A histidine on a loop of chicken otoraplin stands out in this binding site: three heavy-chain side chains of the starting antibody Fv form hydrogen bonds to it. Nearby lie acidic loop residues and a patch of leucines and tyrosines. All structures and binding outcomes here are computed, and none has been measured.

Target sequence: IFMDKLASKKLCADDDCVYTISLVRAEEDYNAPDCRFINIKKGQLIYVYSKLVKEKESGEFWAGSVYGEEYEDHMGTVGYFPRSLVSEQHVYQEANKTIPTTDIDFFCE

Starting Fv: VH: EVTLKESGPALVKPTQTLTLTCTFSGFSLSTFHIGVGWIRQPPGKALEWLANISGSDTKYYNPSLKNRLTISKDTSKNQVVLTMTNMDPVDTATYYCARVDLVAIDVWGQGTMVTVSS VL: DIQMTQSPSSLSASVGDRVTITCLASEDISILLAWYQQKPGKAPKLLIYATDNLESGVPSRFSGSGSGTDYTLTISSLQPEDFATYYCQQNYKYPWTFGGGTKVEIK

Co-folded model of the target and the binder:
Amino acid sequence: IFMDKLASKKLCADDDCVYTISLVRAEEDYNAPDCRFINIKKGQLIYVYSKLVKEKESGEFWAGSVYGEEYEDHMGTVGYFPRSLVSEQHVYQEANKTIPTTDIDFFCE
Amino acid sequence: EVTLKESGPALVKPTQTLTLTCTFSGFSLSTFHIGVGWIRQPPGKALEWLANISGSDTKYYNPSLKNRLTISKDTSKNQVVLTMTNMDPVDTATYYCARVDLVAIDVWGQGTMVTVSS
Amino acid sequence: DIQMTQSPSSLSASVGDRVTITCLASEDISILLAWYQQKPGKAPKLLIYATDNLESGVPSRFSGSGSGTDYTLTISSLQPEDFATYYCQQNYKYPWTFGGGTKVEIK
Repeated sequence: IFMDKLASKKLCADDDCVYTISLVRAEEDYNAPDCRFINIKKGQLIYVYSKLVKEKESGEFWAGSVYGEEYEDHMGTVGYFPRSLVSEQHVYQEANKTIPTTDIDFFCE
Repeated sequence: EVTLKESGPALVKPTQTLTLTCTFSGFSLSTFHIGVGWIRQPPGKALEWLANISGSDTKYYNPSLKNRLTISKDTSKNQVVLTMTNMDPVDTATYYCARVDLVAIDVWGQGTMVTVSS
Repeated sequence: DIQMTQSPSSLSASVGDRVTITCLASEDISILLAWYQQKPGKAPKLLIYATDNLESGVPSRFSGSGSGTDYTLTISSLQPEDFATYYCQQNYKYPWTFGGGTKVEIK
């Protein structure tokens, strides 16, 4: 289903938003309120692929996947989570490309 | 199951070029943060990182081996190739290929011993 | 390049002992530190990534800690199968570099 957009723009390291911007560690648990978001547990490592541009009166959300040894590419489901709940451990590549969001960025089941 | 296996000559003469092939299975080289790397270990000595190649074809080399290294991949064959020019007896070592990600070298091949002598 | 200074270079210990191995980085590596175990004639095996994350299948007697430049691998109760050489490795920036290794031998 197509869900409401969380933002009109995002920052990425590449034009396709597939390069890893940074590695973050979850400082708190987060329970996803709907399918656009991912669950995180305190202590988990998360790869960040895009940073939604904060719009007035909304929280700042980043898109990423939880690191998991059980996955072929060590990548869980991609989804959104609040920036305020994570600590950025290392930046691999600056997110200096501003890209419009589309309906696909908020399509989920 | 993720596996990697090194193949190449066991003996190389000084000044020759070494070509090593890593054949892997159980994963794809399709994303930026997953790659294949090469590490060597001279007999009785510490590990030394040589090169990485990512699924996006981004390549990284140990600058201490200036211009001697070339890494490439053939994703249709699940292979990564390392070429090292101008071999010298000090390059005698076990050469490992391994799966790498942004936080670790997580699965290693068994290694292949390469001896450089006349 | 980031130098990794590992100490001690060797140690002798008995089964059941608590073993501590240290690794000093020449600059801040922001927790991006891994530990490997290598037995004679074998490839290294990943134990710990990102300072304190235990790789799947690794016994819980292994643990890691540290931040900034100072990192530690601890084996809480040494077992016969733990006699090996241990390496630290930073993956904070290229070139990736290893410590010189710590050989753990039976006393």

Heavy-chain residues carry the prefix H: and light-chain residues L:, while target residues, such as that histidine, H74, have none. Numbering runs sequentially along each chain. Each step edits the baseline, the best design so far.

## Step 1: An aspartate in CDR-L1

With L:S30D, the predicted affinity for the target rises. The serine only grazes Q89, whereas the aspartate rests against H90 and hydrogen-bonds to it. A carboxylate is a good partner for a histidine ring, which probably outweighs the loss of the L:Y92 backbone bond to H90. This variant becomes the baseline.

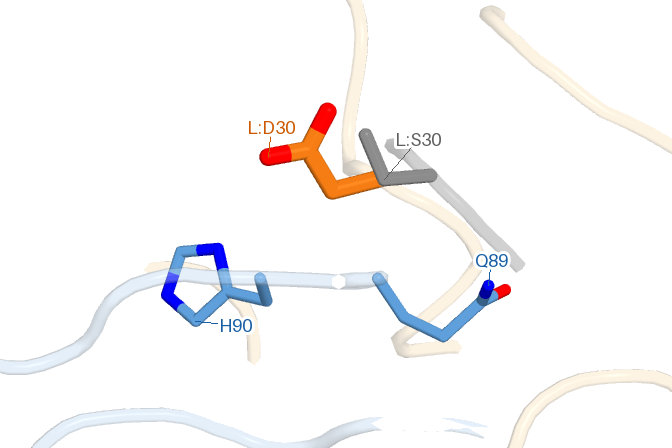
L:S30D beside Q89 and H90, with the old side chain gray, the new one orange and target residues blue. Dashes in these pictures mark polar contacts in a single prediction; the text goes by what most predictions agree on, which may be fewer bonds.

## Step 2: A charge in CDR-H3

The variant with H:F27H, H:V103E and L:D30Q looks like a far worse binder than the baseline in the predictions. No reliable bound arrangement emerges, so only the old contacts offer clues. H:V103 sits against L23 and Y67, where burying a charge is probably costly. The aspartate that bonds to H90 is also removed, while H:F27 has only a glancing contact with E72 to lose.

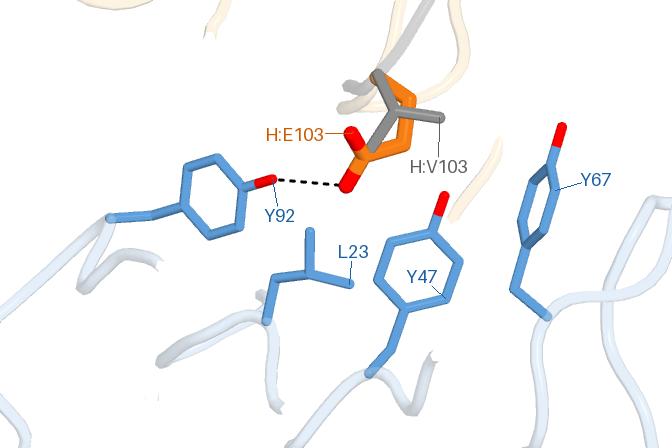
H:V103E with L23, Y47, Y67 and Y92.

## Step 3: Moving a phenylalanine

Carrying H:F32S, H:D101F and L:L32M, the binder is predicted to engage the target less strongly than the baseline does. H:S32 gives up most of the ring's packing on V18 and Y19. H:F101 touches Y67, D73 and H74 but cannot make the aspartate's hydrogen bonds to Y47 and H74. L:M32 reaches Y92 as well as H90, apparently too little to compensate.

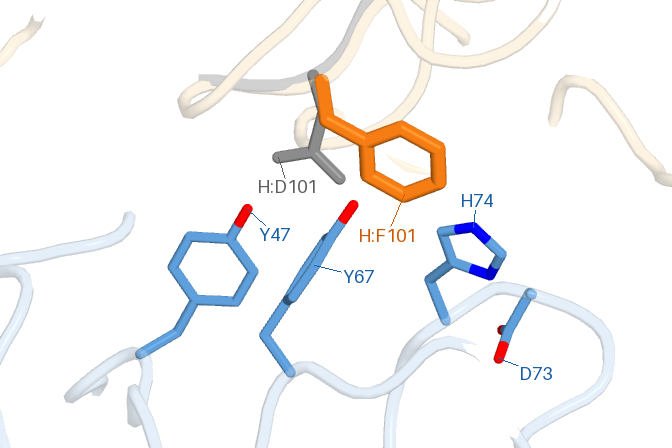
H:D101F among Y47, Y67, D73 and H74.

## Step 4: Two rings and a threonine

Owing to H:D101T, H:V103F and L:L32F, the modelled complex weakens sharply. The binder cannot be placed with confidence. Phenylalanines may crowd the spaces that valine fills beside L23 and Y67 and leucine fills beside H90, and threonine may not reproduce the hydrogen bonds of H:D101.

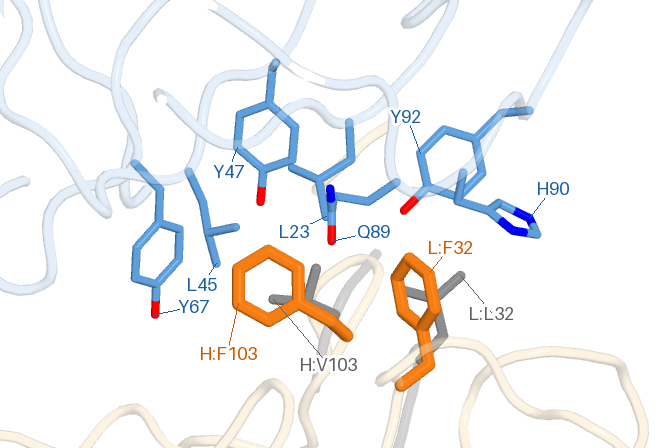
H:V103F and L:L32F with target residues including L23, Y67 and H90.

## Step 5: Redistributing charge

Binding under H:H33E, H:V103I and L:E55K is predicted to improve. L:E55 places a negative charge near E69, and lysine turns that repulsion into a salt bridge. H:E33 still lies against Y47 and M75, but hydrogen-bonds to T20 instead of the D73 backbone. H:I103 brings one more carbon to L23 and Y67. The charge reversal is an appealing explanation, though no edit is isolated. All three enter the baseline.

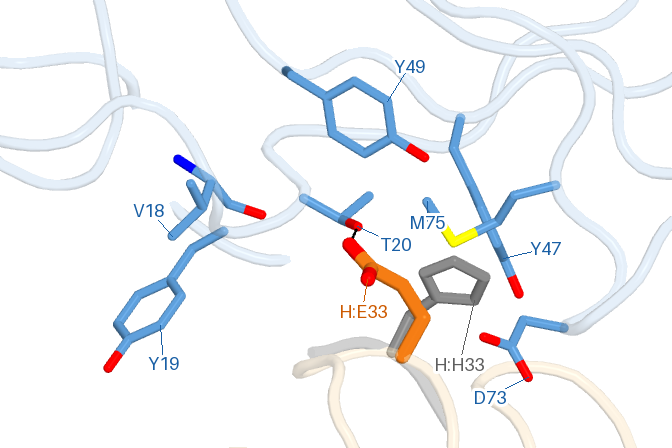
H:H33E and its surroundings, including T20, Y47, D73 and M75.

## Step 6: Reshaping aliphatic side chains

With H:L102M, H:I103L and L:D30T, the computed affinity falls. Both heavy-chain replacements keep their predecessors' partners. L:T30, however, leaves H90 for Q89, bonding to its backbone, and H:D106 loses hold of H74. These lost histidine contacts may explain the decline, even though the L:Y92 backbone regains its bond to H90.

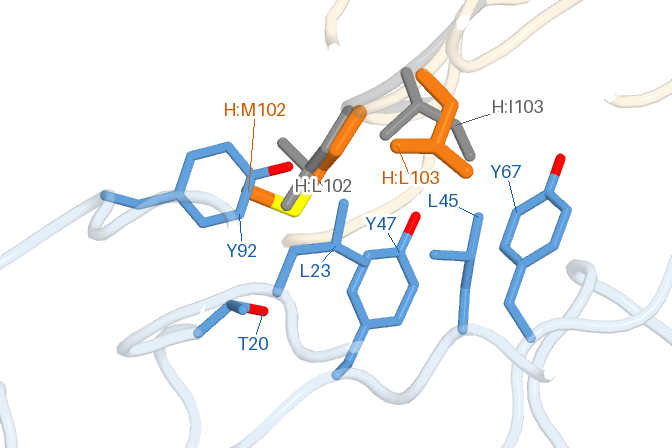
H:L102M and H:I103L with T20, L23, L45, Y47, Y67 and Y92.

## Step 7: Edits in two heavy-chain loops

The H:E33M, H:I34H and H:I103Y variant is modelled as a much poorer binder than the baseline. Its placement is too uncertain to read contacts from. Methionine lacks the carboxylate that bonds to T20, and histidine may disturb the packing on D73. As in step 4, a ring at H:103 may be too bulky beside L23 and Y67.

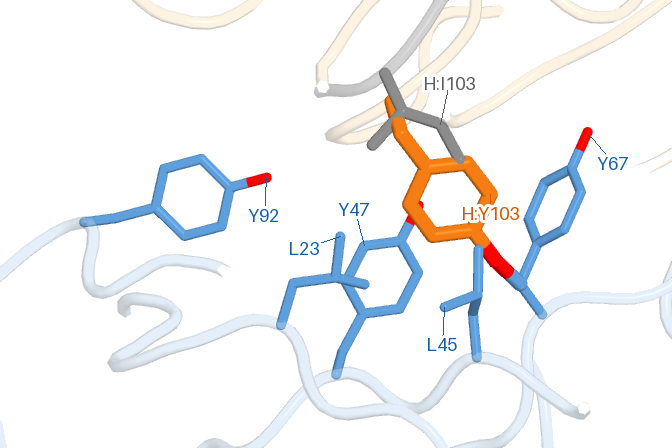
H:I103Y with L23, L45, Y47, Y67 and Y92.

## Step 8: Small polar side chains

With H:L102S, L:L54N and L:K55N, the binder is expected to engage the target far less strongly. H:S102 hydrogen-bonds to Y47 and Y92 but loses the leucine's packing on T20 and Y47. L:N55 forfeits the salt bridge to E69, and the L:S56 backbone bond to E69 also disappears, while L:54 stays peripheral. New hydrogen bonds seem a poor exchange for nonpolar burial and a charge pair.

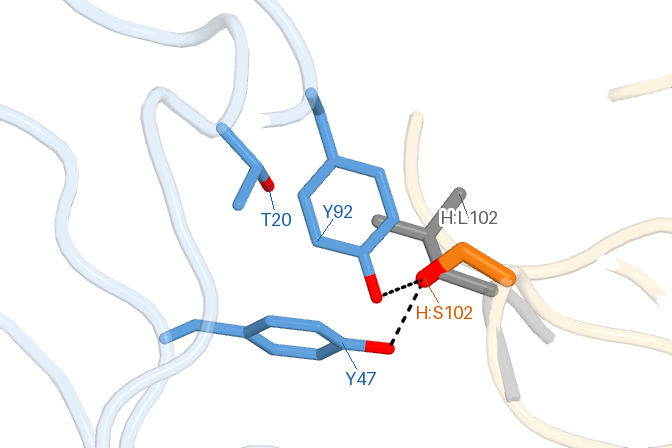
H:L102S beside T20, Y47 and Y92.

## Step 9: Trimming three side chains

Following H:E33G, H:I103V and L:W96L, the predicted complex weakens. Glycine abandons the glutamate's contacts with T20, Y47 and M75, and valine keeps Y67 but no longer reaches L23. Neither residue at L:96 touches the target consistently, so the heavy-chain losses are the likelier cause.

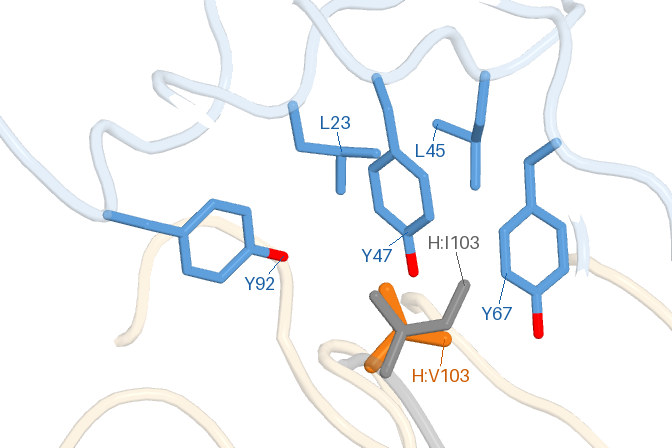
H:I103V facing L23, L45, Y47, Y67 and Y92.

## Step 10: Nonpolar residues for acids

Binding under H:E33F, H:D106L and L:L32I is predicted to be impaired. H:F33 adds contact with the target's Y49 but loses the bond to T20, and L:I32 still touches H90. H:L106 stays against H74 without bonding to it. The bonds from H:R99 and H:D101 to H74 vanish too, as does that from L:D30 to H90. A new salt bridge between H:R99 and D73 apparently cannot replace this network.

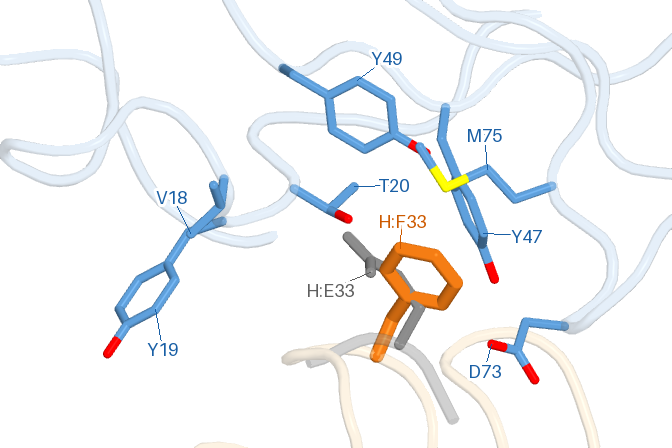
H:E33F with target residues including T20, Y47, Y49 and M75.

## Step 11: Glycine, valine and glutamine

With H:E33G, H:I103V and L:K55Q, the predicted affinity falls steeply. The two heavy-chain edits shed the same contacts as in step 9. Glutamine still touches E69 but forms no salt bridge, and the L:S56 backbone bond is lost. The larger drop suggests that the positive charge matters, although the two variants also differ at L:96.

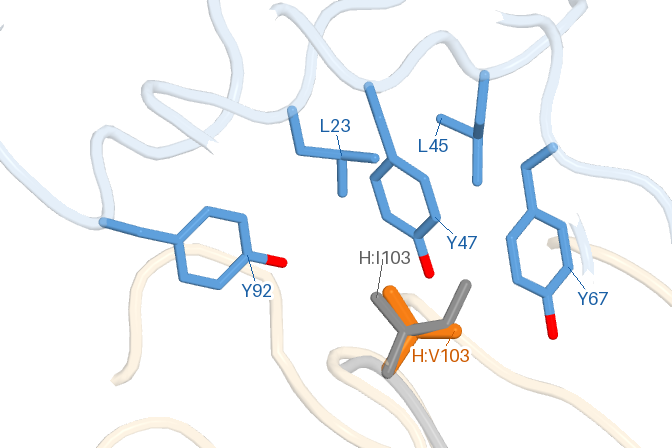
H:I103V shown with L23, L45, Y47, Y67 and Y92.

## Step 12: Relocating aromatic bulk

The H:G35Y, L:Y92V and L:W96L variant looks like a far better binder in the predictions, and becomes the baseline. Direct contacts do not explain this: neither H:35 nor L:96 steadily touches the target before or after, and L:V92 meets H90 as the tyrosine does.

Elsewhere, H:T31 gains a hydrogen bond to D73, H:F32 gains contact with V18, and H:E33 shifts from Y47 to Y19. Repacking within the antibody may therefore reposition CDR-H1. No single edit can take the credit, and L:W96L also appears in the rejected variant of step 9.

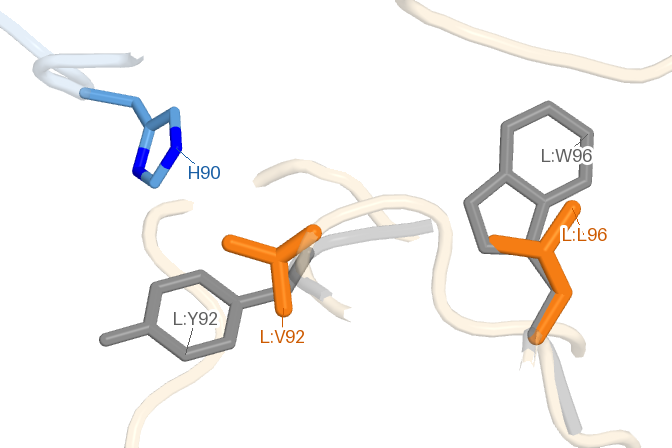
L:Y92V and L:W96L shown with H90.

## Step 13: Exchanging three isoleucines

Bearing H:I34N, H:I103L and L:I31H, the binder is computed to hold the target much less strongly than the baseline does. H:N34 and L:H31 merely skim D73 and Q89, where the isoleucines pack. H:L103 keeps L23 and Y67 but misses Y47, which isoleucine now reaches. CDR-H1 also loses three contacts, which may add to the cost: H:T31 with D73, and H:E33 with both Y19 and the T20 backbone.

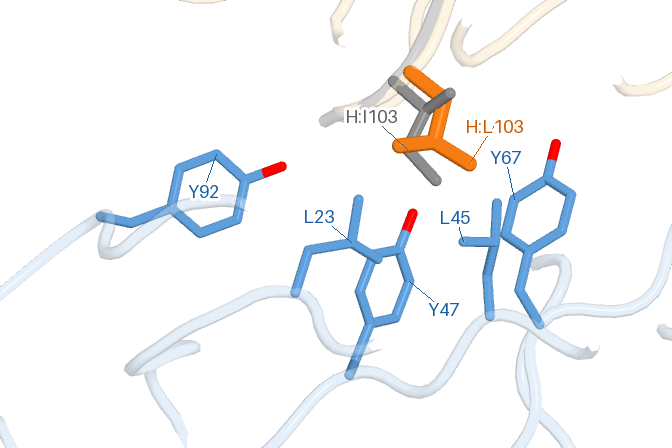
H:I103L among L23, L45, Y47, Y67 and Y92.

## Step 14: Two asparagines and a framework acid

Owing to H:F32N, H:I34N and L:Y49E, the modelled complex weakens. H:N32 keeps Y19 but loses V18, while H:N34 this time stays against D73. L:E49 hydrogen-bonds to Y67 but drops the contact with E69, plausibly through charge repulsion. The same three CDR-H1 contacts disappear as in step 13.

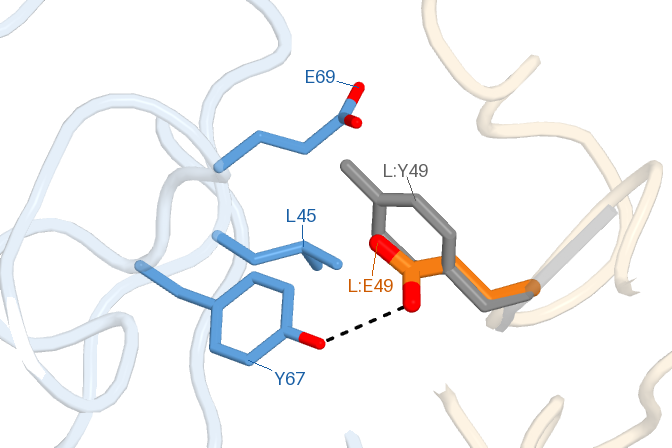
L:Y49E beside L45, Y67 and E69.

## Step 15: Across the light chain

Binding under L:I31S, L:Y49H and L:S56K is predicted to be severely impaired. Serine hardly reaches Q89, and the smaller ring of L:H49 touches Y67 but not E69. L:K56 retains the backbone bond to E69. Reduced packing, together with the loss of those three CDR-H1 contacts again, probably accounts for the result.

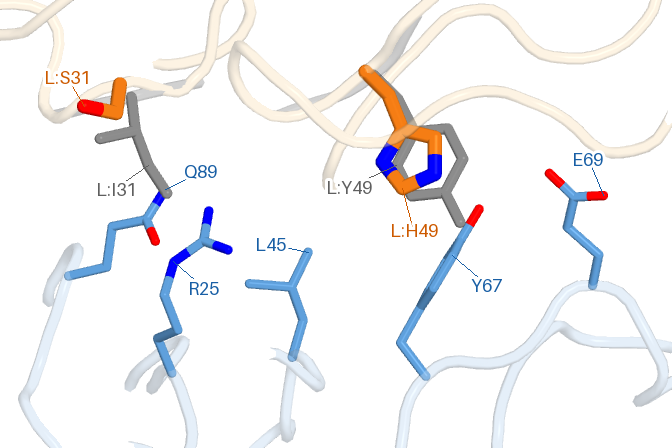
L:Y49H and L:I31S with R25, L45, Y67, E69 and Q89.

## Step 16: Basic residues in CDR-L2

With H:T31Y, L:K55R and L:S56K, the predicted affinity stays about where it was. Arginine preserves the salt bridge to E69, and L:K56 the backbone bond. H:Y31 loses the bond to D73 and only brushes V18 and Y19, perhaps offset by new contacts from H:F27, H:S28 and H:R99 to E72. The baseline is unchanged.

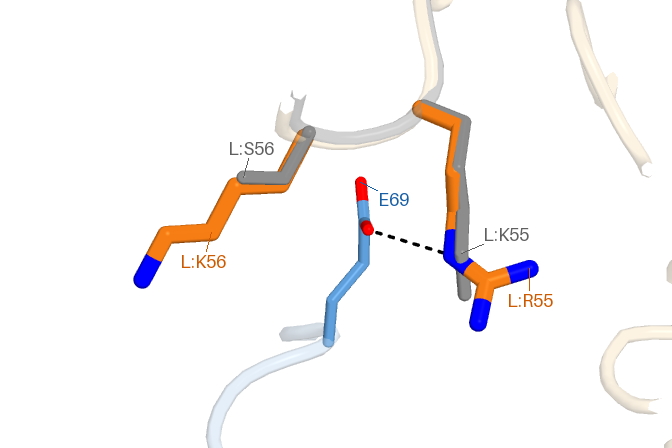
L:K55R and L:S56K beside E69.

## The resulting design and its lessons

The best design is that of step 12, predicted to bind far better than the start. It carries H:H33E, H:G35Y, H:V103I, L:S30D, L:E55K, L:Y92V and L:W96L.

Final Fv: VH: EVTLKESGPALVKPTQTLTLTCTFSGFSLSTFEIYVGWIRQPPGKALEWLANISGSDTKYYNPSLKNRLTISKDTSKNQVVLTMTNMDPVDTATYYCARVDLIAIDVWGQGTMVTVSS VL: DIQMTQSPSSLSASVGDRVTITCLASEDIDILLAWYQQKPGKAPKLLIYATDNLKSGVPSRFSGSGSGTDYTLTISSLQPEDFATYYCQQNVKYPLTFGGGTKVEIK

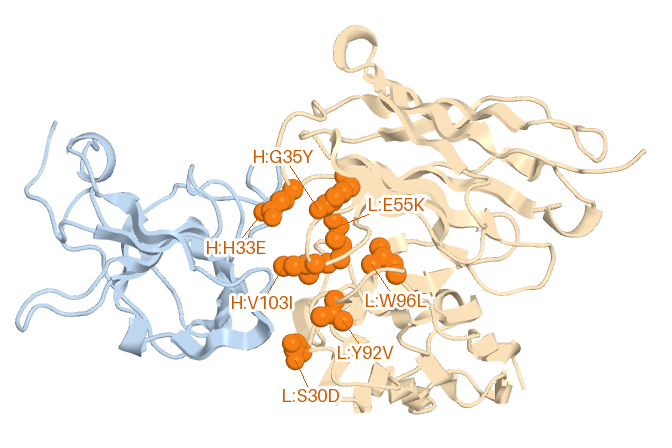
The whole final complex, with the target pale blue, the binder pale orange and side chains that differ from the start as orange spheres.

Only L:S30D is tested alone, so most preferences are inferred from combinations. The predictions favor an aliphatic centre, with leucine at H:102 against T20, Y47 and Y92, and isoleucine at H:103 against L23, Y47 and Y67. Around it, they favor the packing of H:F32 on V18 and Y19, H:I34 on D73, L:I31 on Q89, and L:Y49 on Y67 and E69.

For the target's polar residues, they favor matched partners: H:R99, H:D101 and H:D106 around H74, aspartate at L:30 for H90, glutamate at H:33 for T20, and lysine or arginine at L:55 for E69. L:D52 pairs with R25 but is never varied. H:Y35, L:V92 and L:L96 are best kept as a set.

The predictions argue against a charge or an aromatic ring at H:103, small or polar replacements for the packing residues, nonpolar replacements for the aspartates around H74, and an acidic or neutral side chain at L:55.